Interviewer: An arginine in a glycine-rich loop marks this site on a bacterial Rrf2 family transcriptional regulator.

The target is: MQLTRFTDYALRTLTFLAVQPGDRLSTITEVADTFAISRNHVVKIVHQLGIKGYIETVRGKHGGIRLGRSAVSINLRDVVMDMEHVLCPVDCKRENCRLSGGCRIQGILRRAMNAFLEVLGEYTLADAVRDPTRLCHLLGIEHDSILAMA

The starting minibinder, 72 residues long, is: GRFRDDDEFWRFLDDERFYDAMLRFMRRRYGLSGPEDEDFFDNKLLNFLLGLDENQQPFFDDFYDDYRRRNQ

This is the structural model for those sequences.
Amino acid sequence: MQLTRFTDYALRTLTFLAVQPGDRLSTITEVADTFAISRNHVVKIVHQLGIKGYIETVRGKHGGIRLGRSAVSINLRDVVMDMEHVLCPVDCKRENCRLSGGCRIQGILRRAMNAFLEVLGEYTLADAVRDPTRLCHLLGIEHDSILAMA
Amino acid sequence: GRFRDDDEFWRFLDDERFYDAMLRFMRRRYGLSGPEDEDFFDNKLLNFLLGLDENQQPFFDDFYDDYRRRNQ
Repeated sequence: MQLTRFTDYALRTLTFLAVQPGDRLSTITEVADTFAISRNHVVKIVHQLGIKGYIETVRGKHGGIRLGRSAVSINLRDVVMDMEHVLCPVDCKRENCRLSGGCRIQGILRRAMNAFLEVLGEYTLADAVRDPTRLCHLLGIEHDSILAMA
Repeated sequence: GRFRDDDEFWRFLDDERFYDAMLRFMRRRYGLSGPEDEDFFDNKLLNFLLGLDENQQPFFDDFYDDYRRRNQ
């Protein structure tokens, strides 16, 4: 199973924001440059994250974006579920599969999907950015301005 | 906004050239030429798409209508 590029970029955007100092606002350009993503795609990602409440925006020339809630309150399963429309390995109903409803392969794959989501459910965004010093080095963020995960 | 429900707009937004055309349109319309124009435009678009700046509807309508005419 592979997450979409959109979900991957959403998770990366959240990690970038999570390691910023407290009230610091970030720009679309900063995210785009950090991860080598085009600005138009970052806008689409941040739009969805904003709709789901993971980020908030501040209007105006000196505005920007930041986390909309605490990193400890952002569950990784919830992020993946919100960004991925369908996480189904097989759609037997759409394919008119004769084995629909009784297929052992479908049952096995569904259990594997549930196990994947259960593991994600054990972690928060705060867990993902637990070593902020190393992450900030990788992202080019100043050491002394790193806030501990709250 | 209304653009949040327009599948064609969201499809065009996947095209970096469309995005750059919006920025150029804004620069012409407001006589802008600074490097901060990109961050200002990004913020303007994002807040409009989130429904937090509906006053910008005429600007985005004007651009979108013009873009579609030129690219037929």

Designer: However plausible, the structures and binding effects here are computed, not measured. Each variant is compared with its parent, the best design so far.

Interviewer: In D15E+E16Y+N47K, binder Asp15 and Glu16 graze target Asn40, while binder Asn47 hydrogen-bonds to target Thr57 and lies against Arg59. Does computed affinity rise or fall?

Designer: Predicted affinity falls sharply, and no reliable complex emerges. Lysine beside that arginine may be repelled.

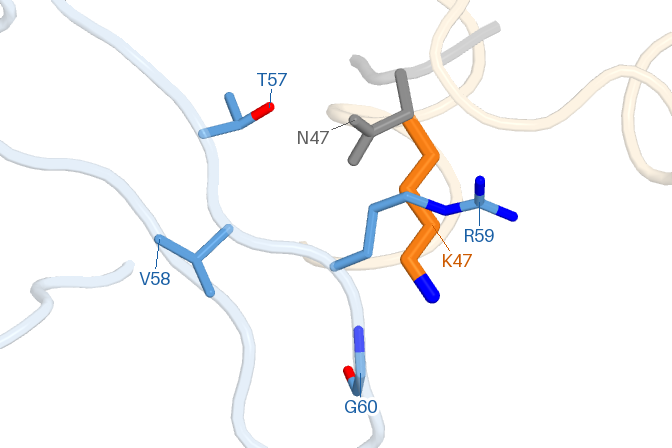
N47K near target Thr57 and Arg59, with the old side chain gray, the new orange and target residues blue. Dashes in these pictures mark polar contacts in a single prediction; the discussion ignores those that don't recur across predictions.

Interviewer: L13M+E16N+N43I replaces Leu13, against target Lys44, along with Glu16 and Asn43, which hydrogen-bonds to the target backbone at Val58 and Gly60. Is it worth synthesizing, judging by predicted affinity?

Designer: No, it is predicted to bind far worse. Its placement is uncertain, but isoleucine's side chain cannot make those bonds.

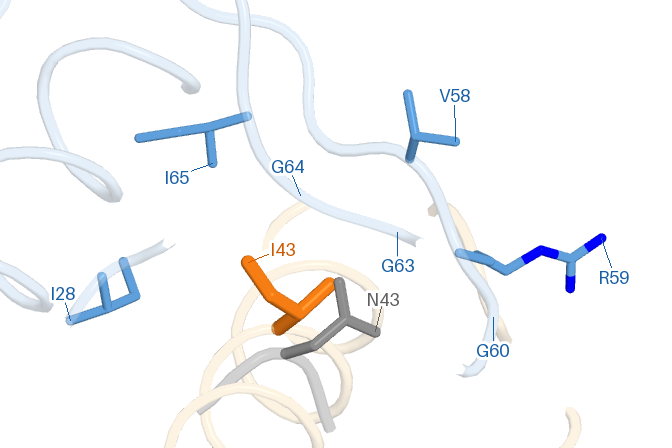
N43I beside target Val58 and Gly60.

Interviewer: E38R+D42T+L45I+N47D changes Glu38 and Asp42, both at target Arg39, Leu45 on target Val43, and Asn47. Would it compromise the modelled hold?

Designer: Likely, and severely, with no dependable pose. Losing acids and adding a positive charge near target Arg39 may contribute.

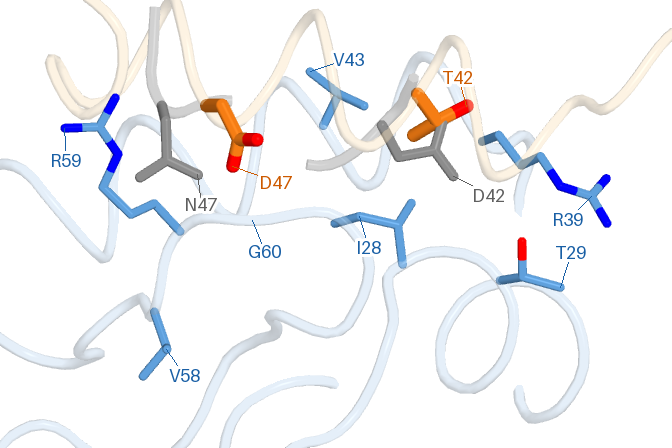
D42T and N47D with target Ile28, Arg39 and Arg59.

Interviewer: Take Y19F+D42I+L52A+N71F. Tyr19 rests on target Arg39, Asn40 and Val43, and Asp42 salt-bridges that arginine. Leu52 skims the target; Asn71 has no steady contact. Gain or loss?

Designer: A predicted loss. Binder Phe19 keeps its contacts and Ala52 gains a backbone bond to target Arg59, but the salt bridge and hydrogen bonds elsewhere disappear. No single cause is isolated.

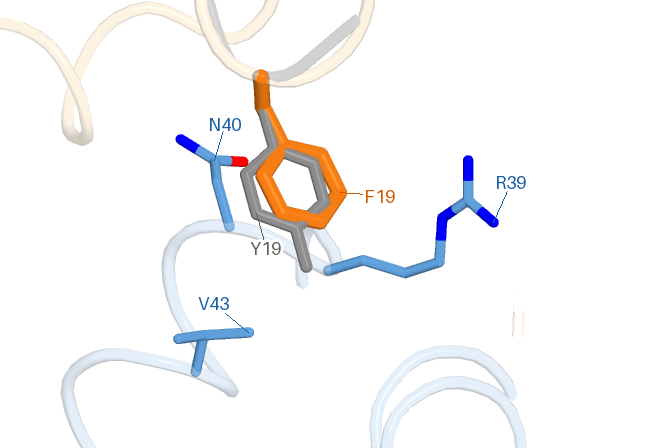
Y19F against target Arg39, Asn40 and Val43.

Interviewer: In R4F+E16D+L52F, Arg4 lacks steady contact, Glu16 brushes target Ser38 and Asn40, and Leu52 brushes target Thr57 and Arg59. Worth making?

Designer: No, predicted binding is much weaker. Binder Asp16 actually gains hydrogen bonds to both neighbors, so the contacts don't explain it.

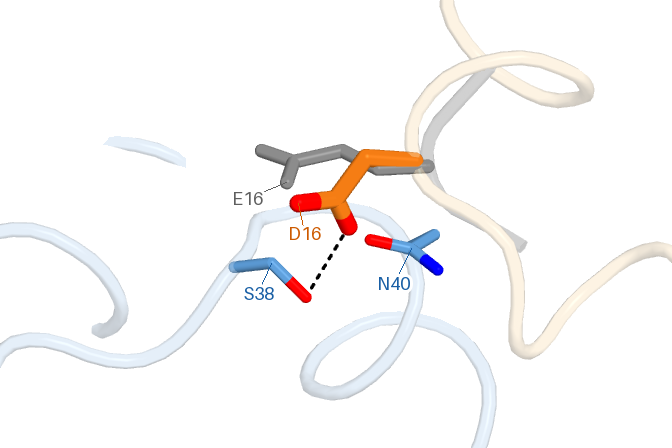
E16D beside target Ser38 and Asn40.

Interviewer: With L13F+K44E+N47H, Leu13 touches target Asn40 and Lys44, the binder's own Lys44 has no steady partner, and Asn47 bonds to target Thr57. Would the predicted hold suffer?

Designer: Unlikely; it is expected to tighten, and this becomes the parent. Binder Phe13 extends onto target Val43, Glu44 salt-bridges target Arg59, and binder His47 keeps the threonine bond. Broader packing and complementary charge may share the credit.

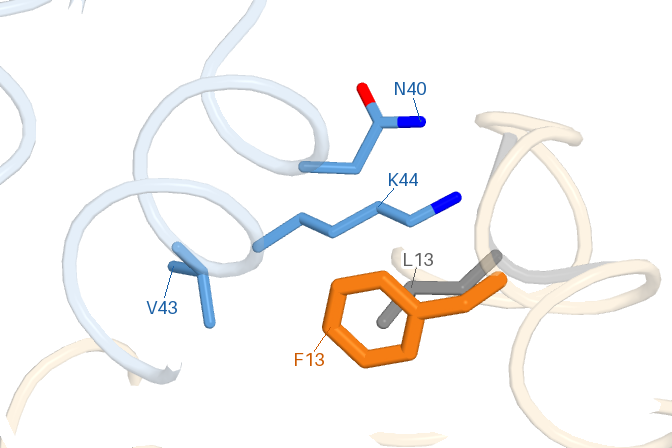
L13F against target Asn40, Val43 and Lys44.

Interviewer: Y19F+F40Y+D42V alters Tyr19 at target Val43, Phe40 on target Gly60 and Lys61, and Asp42 at target Ile28 and Arg39. Is it expected to gain or lose affinity?

Designer: Neither; predicted affinity is about unchanged, so the parent stays. Binder Tyr40 retains only the glycine contact, and Val42 only the isoleucine. That salt bridge to target Arg39 appears dispensable.

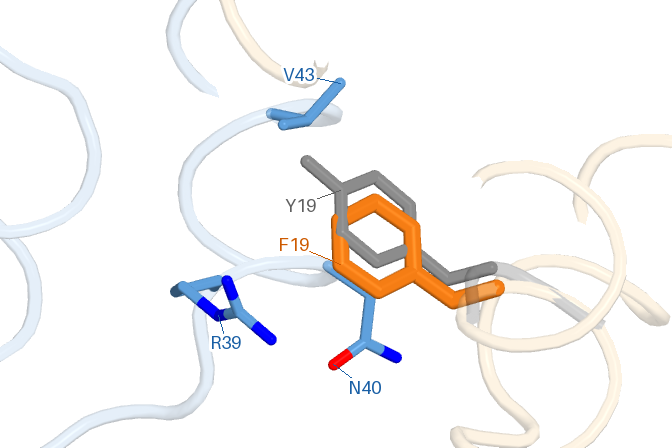
Y19F with target Arg39, Asn40 and Val43.

Interviewer: W10R+E44Y+H47W+D53Q replaces Trp10, on target Lys44 and His47, and the binder's Glu44, His47 and Asp53, all at target Arg59. Worth synthesizing?

Designer: No, it is predicted to bind far worse, and no credible pose forms. Both acids pairing with that arginine are gone, a plausible contributor.

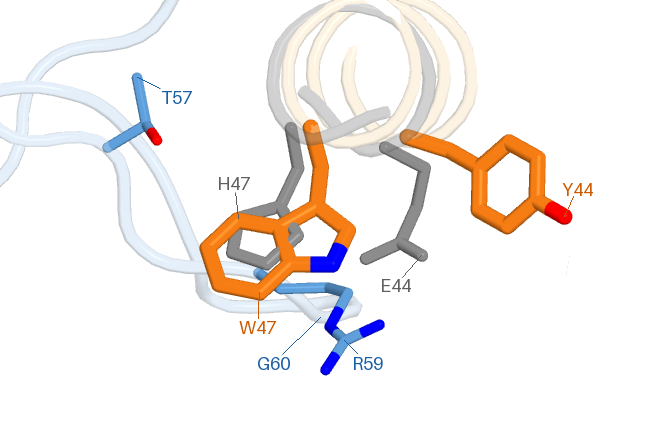
H47W and E44Y near target Thr57 and Arg59.

Interviewer: W10G+F13G+E16D changes Trp10 and Phe13, which cover target Lys44, and Glu16 on target Asn40. Is the modelled hold compromised?

Designer: Badly, by prediction, with no settled placement. Glycines remove the aromatic packing and may destabilize the binder's first helix.

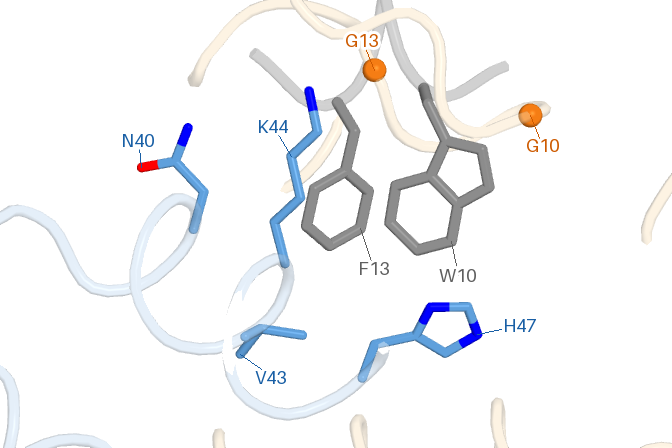
F13G and W10G overlaid on the parent's pose, near target Val43, Lys44 and His47.

Interviewer: In E16G+Y19F+E44N+L46A, Glu16 and Tyr19 touch target Asn40, Glu44 pairs with target Arg59, and Leu46 sits on target Val46, His47 and Thr57. Which way does computed affinity go?

Designer: Steeply down in the prediction, without a trustworthy complex. Alanine may leave a hollow, and asparagine cannot form the salt bridge.

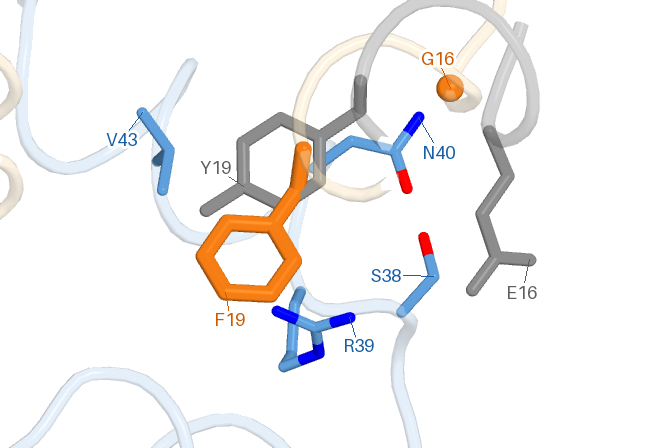
Y19F and E16G overlaid on the parent's pose, near target Arg39 and Asn40.

Interviewer: E16D+D42G+L49F+L52A involves Glu16 on target Asn40, Asp42 on target Ile28 and Arg39, Leu49 backbone-bonded to target His47, and peripheral Leu52. Worth making?

Designer: No, much weaker binding is expected. Binder Gly42 hardly reaches the isoleucine and Phe49 loses the bond. Glycine may also loosen its helix.

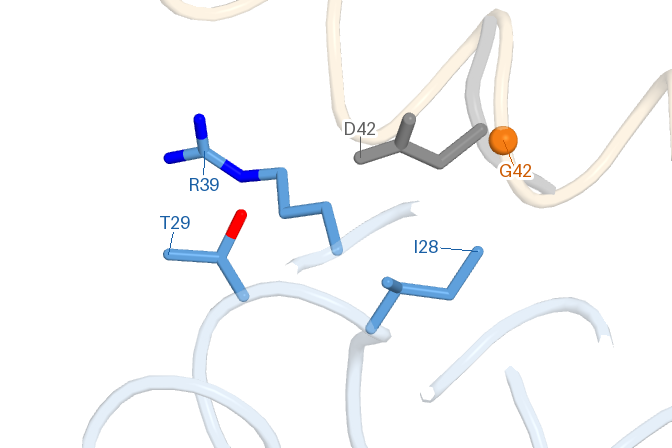
D42G near target Ile28, Thr29 and Arg39.

Interviewer: In R4Y+H47P+L50A+L52V, Arg4 and Leu50 touch target Ile51, binder His47 bonds to target Thr57, and Leu52 grazes it. Would the predicted hold weaken?

Designer: Probably a great deal; the pose is unresolved. Proline may disrupt the binder's third helix, while alanine offers little nonpolar cover.

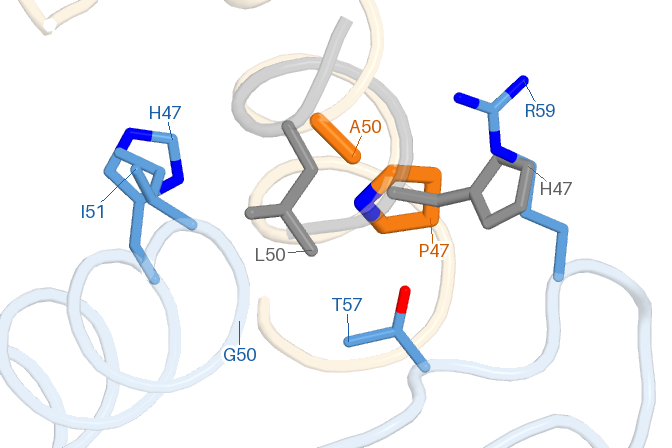
L50A and H47P near target His47, Ile51 and Thr57.

Interviewer: Y19F+D20N+E36D+D42V changes Tyr19 on target Val43, Asp20 and Asp42, both salt-bridged to target Arg39, and Glu36, without steady contact. Gain or loss?

Designer: A predicted gain, making this the parent. Binder Phe19 and Val42 keep their packing on target Val43 and Ile28, while Asn20 only skims the arginine. The contacts don't explain the gain. Y19F and D42V were neutral alongside F40Y, so the other mutations, or keeping Phe40, may matter.

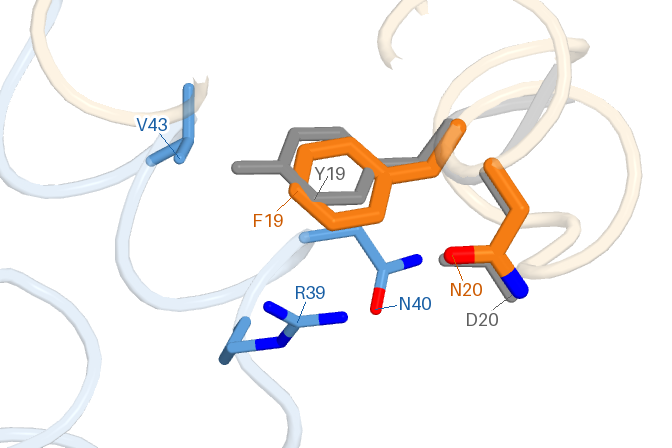
Y19F and D20N near target Arg39, Asn40 and Val43.

Interviewer: F13V+F19K+F40L replaces Phe13 and Phe19, on target Asn40 and Val43, and Phe40 on target Gly60. Worth synthesizing?

Designer: No, it is expected to bind far worse, with no convincing pose. Valine covers less surface, and lysine brings positive charge toward target Arg39.

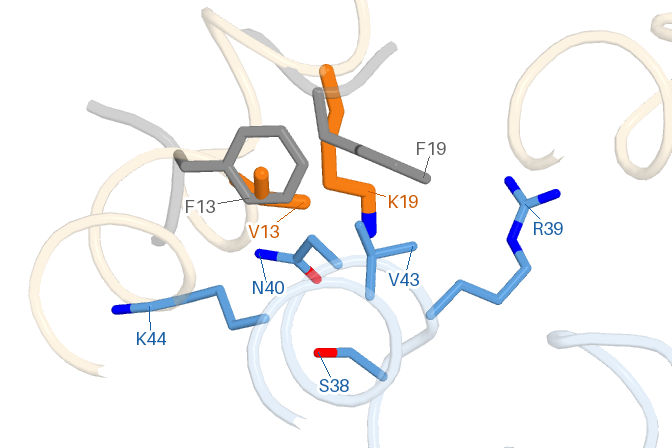
F13V and F19K overlaid on the parent's pose, near target Arg39 and Val43.

Interviewer: In E16D+F40W+E44D, Glu16 brushes target Asn40, Phe40 lies on target Gly60, and Glu44 salt-bridges target Arg59. Does the predicted hold suffer?

Designer: Greatly, as modelled. Binder Asp16 gains a hydrogen bond, but Trp40 only skims the loop and Asp44 loses the salt bridge, perhaps for lack of reach.

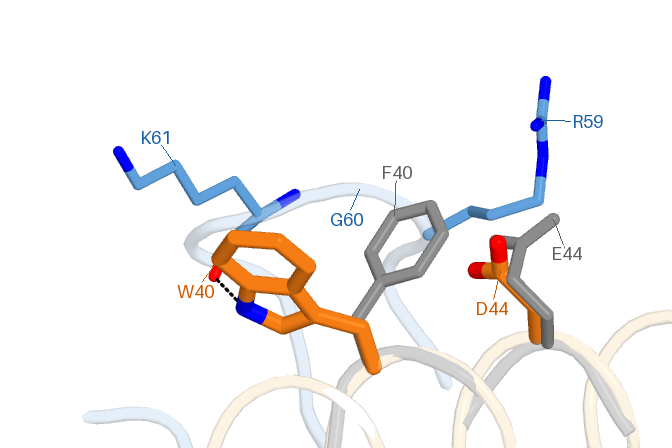
E44D and F40W near target Arg59, Gly60 and Lys61.

Interviewer: F13H+D39N+F40N+E44Q changes Phe13 on target Val43, Asp39 hydrogen-bonded to target Thr29, and Phe40 and Glu44 on the target's loop. Does computed affinity rise or fall?

Designer: Predicted affinity drops heavily, and placement is unreliable. Polar replacements for the phenylalanines and neutralized acids could both hurt.

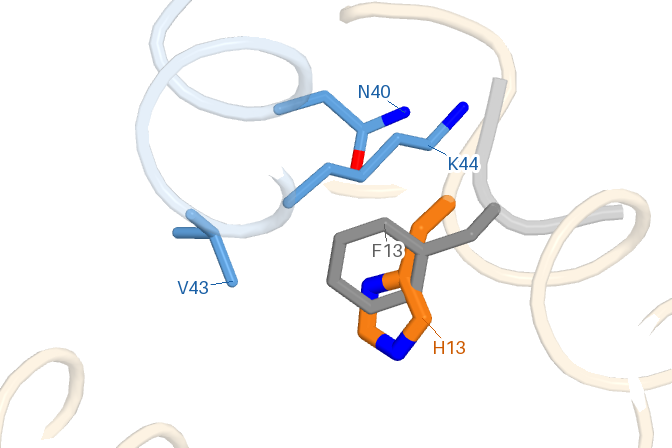
F13H near target Asn40, Val43 and Lys44.

Interviewer: With F13Y+L23I+L46I+L49Q, Phe13 covers target Val43, Leu23 grazes target Arg39, and Leu46 and Leu49 meet target His47. Worth making?

Designer: No, it is predicted to bind much worse. Binder Tyr13 keeps its contacts, but Ile46 shifts toward target Ile28 and Val43, and Gln49 loses the backbone bond. Leaving the histidine may be costly.

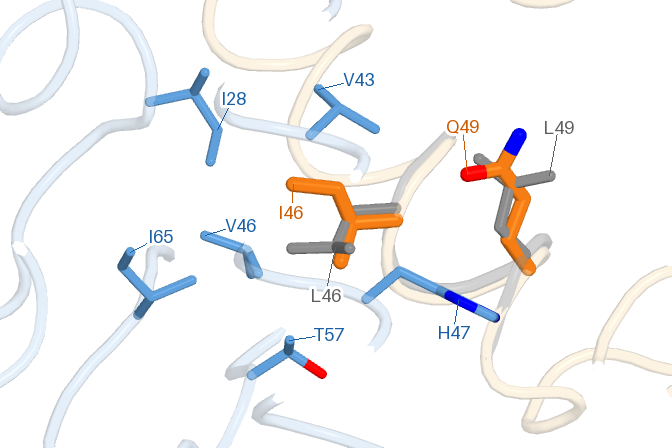
L46I and L49Q near target Ile28, Val43 and His47.

Interviewer: W10Q+F40E+V42W+N43W replaces Trp10 on target Lys44 and His47, Phe40 on target Gly60, Val42 on target Ile28, and Asn43 bonded to target Val58. Is the modelled hold compromised?

Designer: Likely, and severely. The new tryptophans make broad contacts, but the binder shifts, and its residues 10, 13 and 40 lose their packing. The added bulk may displace it.

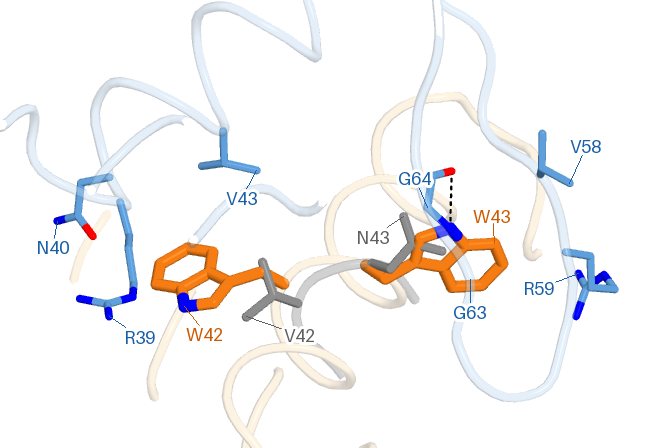
N43W and V42W near target Arg39, Val43 and Val58.

Interviewer: Which design is best overall?

Designer: The one carrying L13F+K44E+N47H and Y19F+D20N+E36D+D42V, predicted to bind far better than the start, with a confident interface.

Its sequence is: GRFRDDDEFWRFFDDERFFNAMLRFMRRRYGLSGPDDEDFFVNELLHFLLGLDENQQPFFDDFYDDYRRRNQ

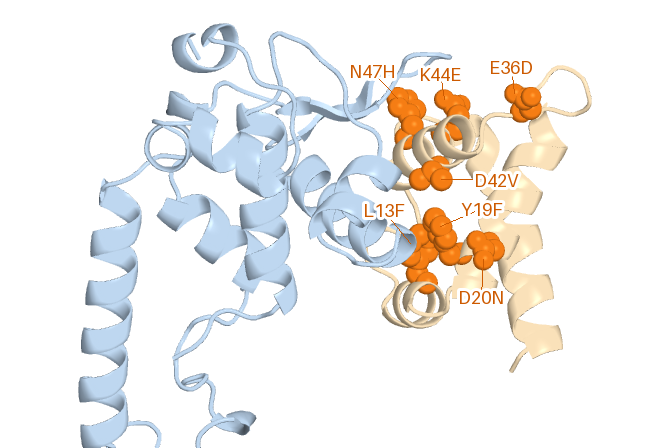
The final complex, with the target pale blue, the binder pale orange and changed side chains as orange spheres.

Interviewer: What does this target want from a binder?

Designer: Mutations came in groups, so individual preferences are inferred. The predictions favor aromatics at binder positions 10, 13 and 19, along the target helix from Arg39 to His47, and leucines at 46, 49 and 50 around that histidine. They favor a modest nonpolar side chain at 42 against target Ile28, and phenylalanine at 40 on target Gly60.

Among polar contacts, they favor binder Glu44 and Asp53 for target Arg59, Asp14 for target Lys44, and Glu38 for target Arg39. Binder Asp39, Asn43 and His47 supply hydrogen bonds to target Thr29, Val58 and Thr57, respectively.

They disfavor positive charges near the target's arginines, glycine or proline in the contacting helices, trimmed hydrophobic anchors, and tryptophans at binder positions 42 and 43. Extra contacts alone do not ensure better predicted binding.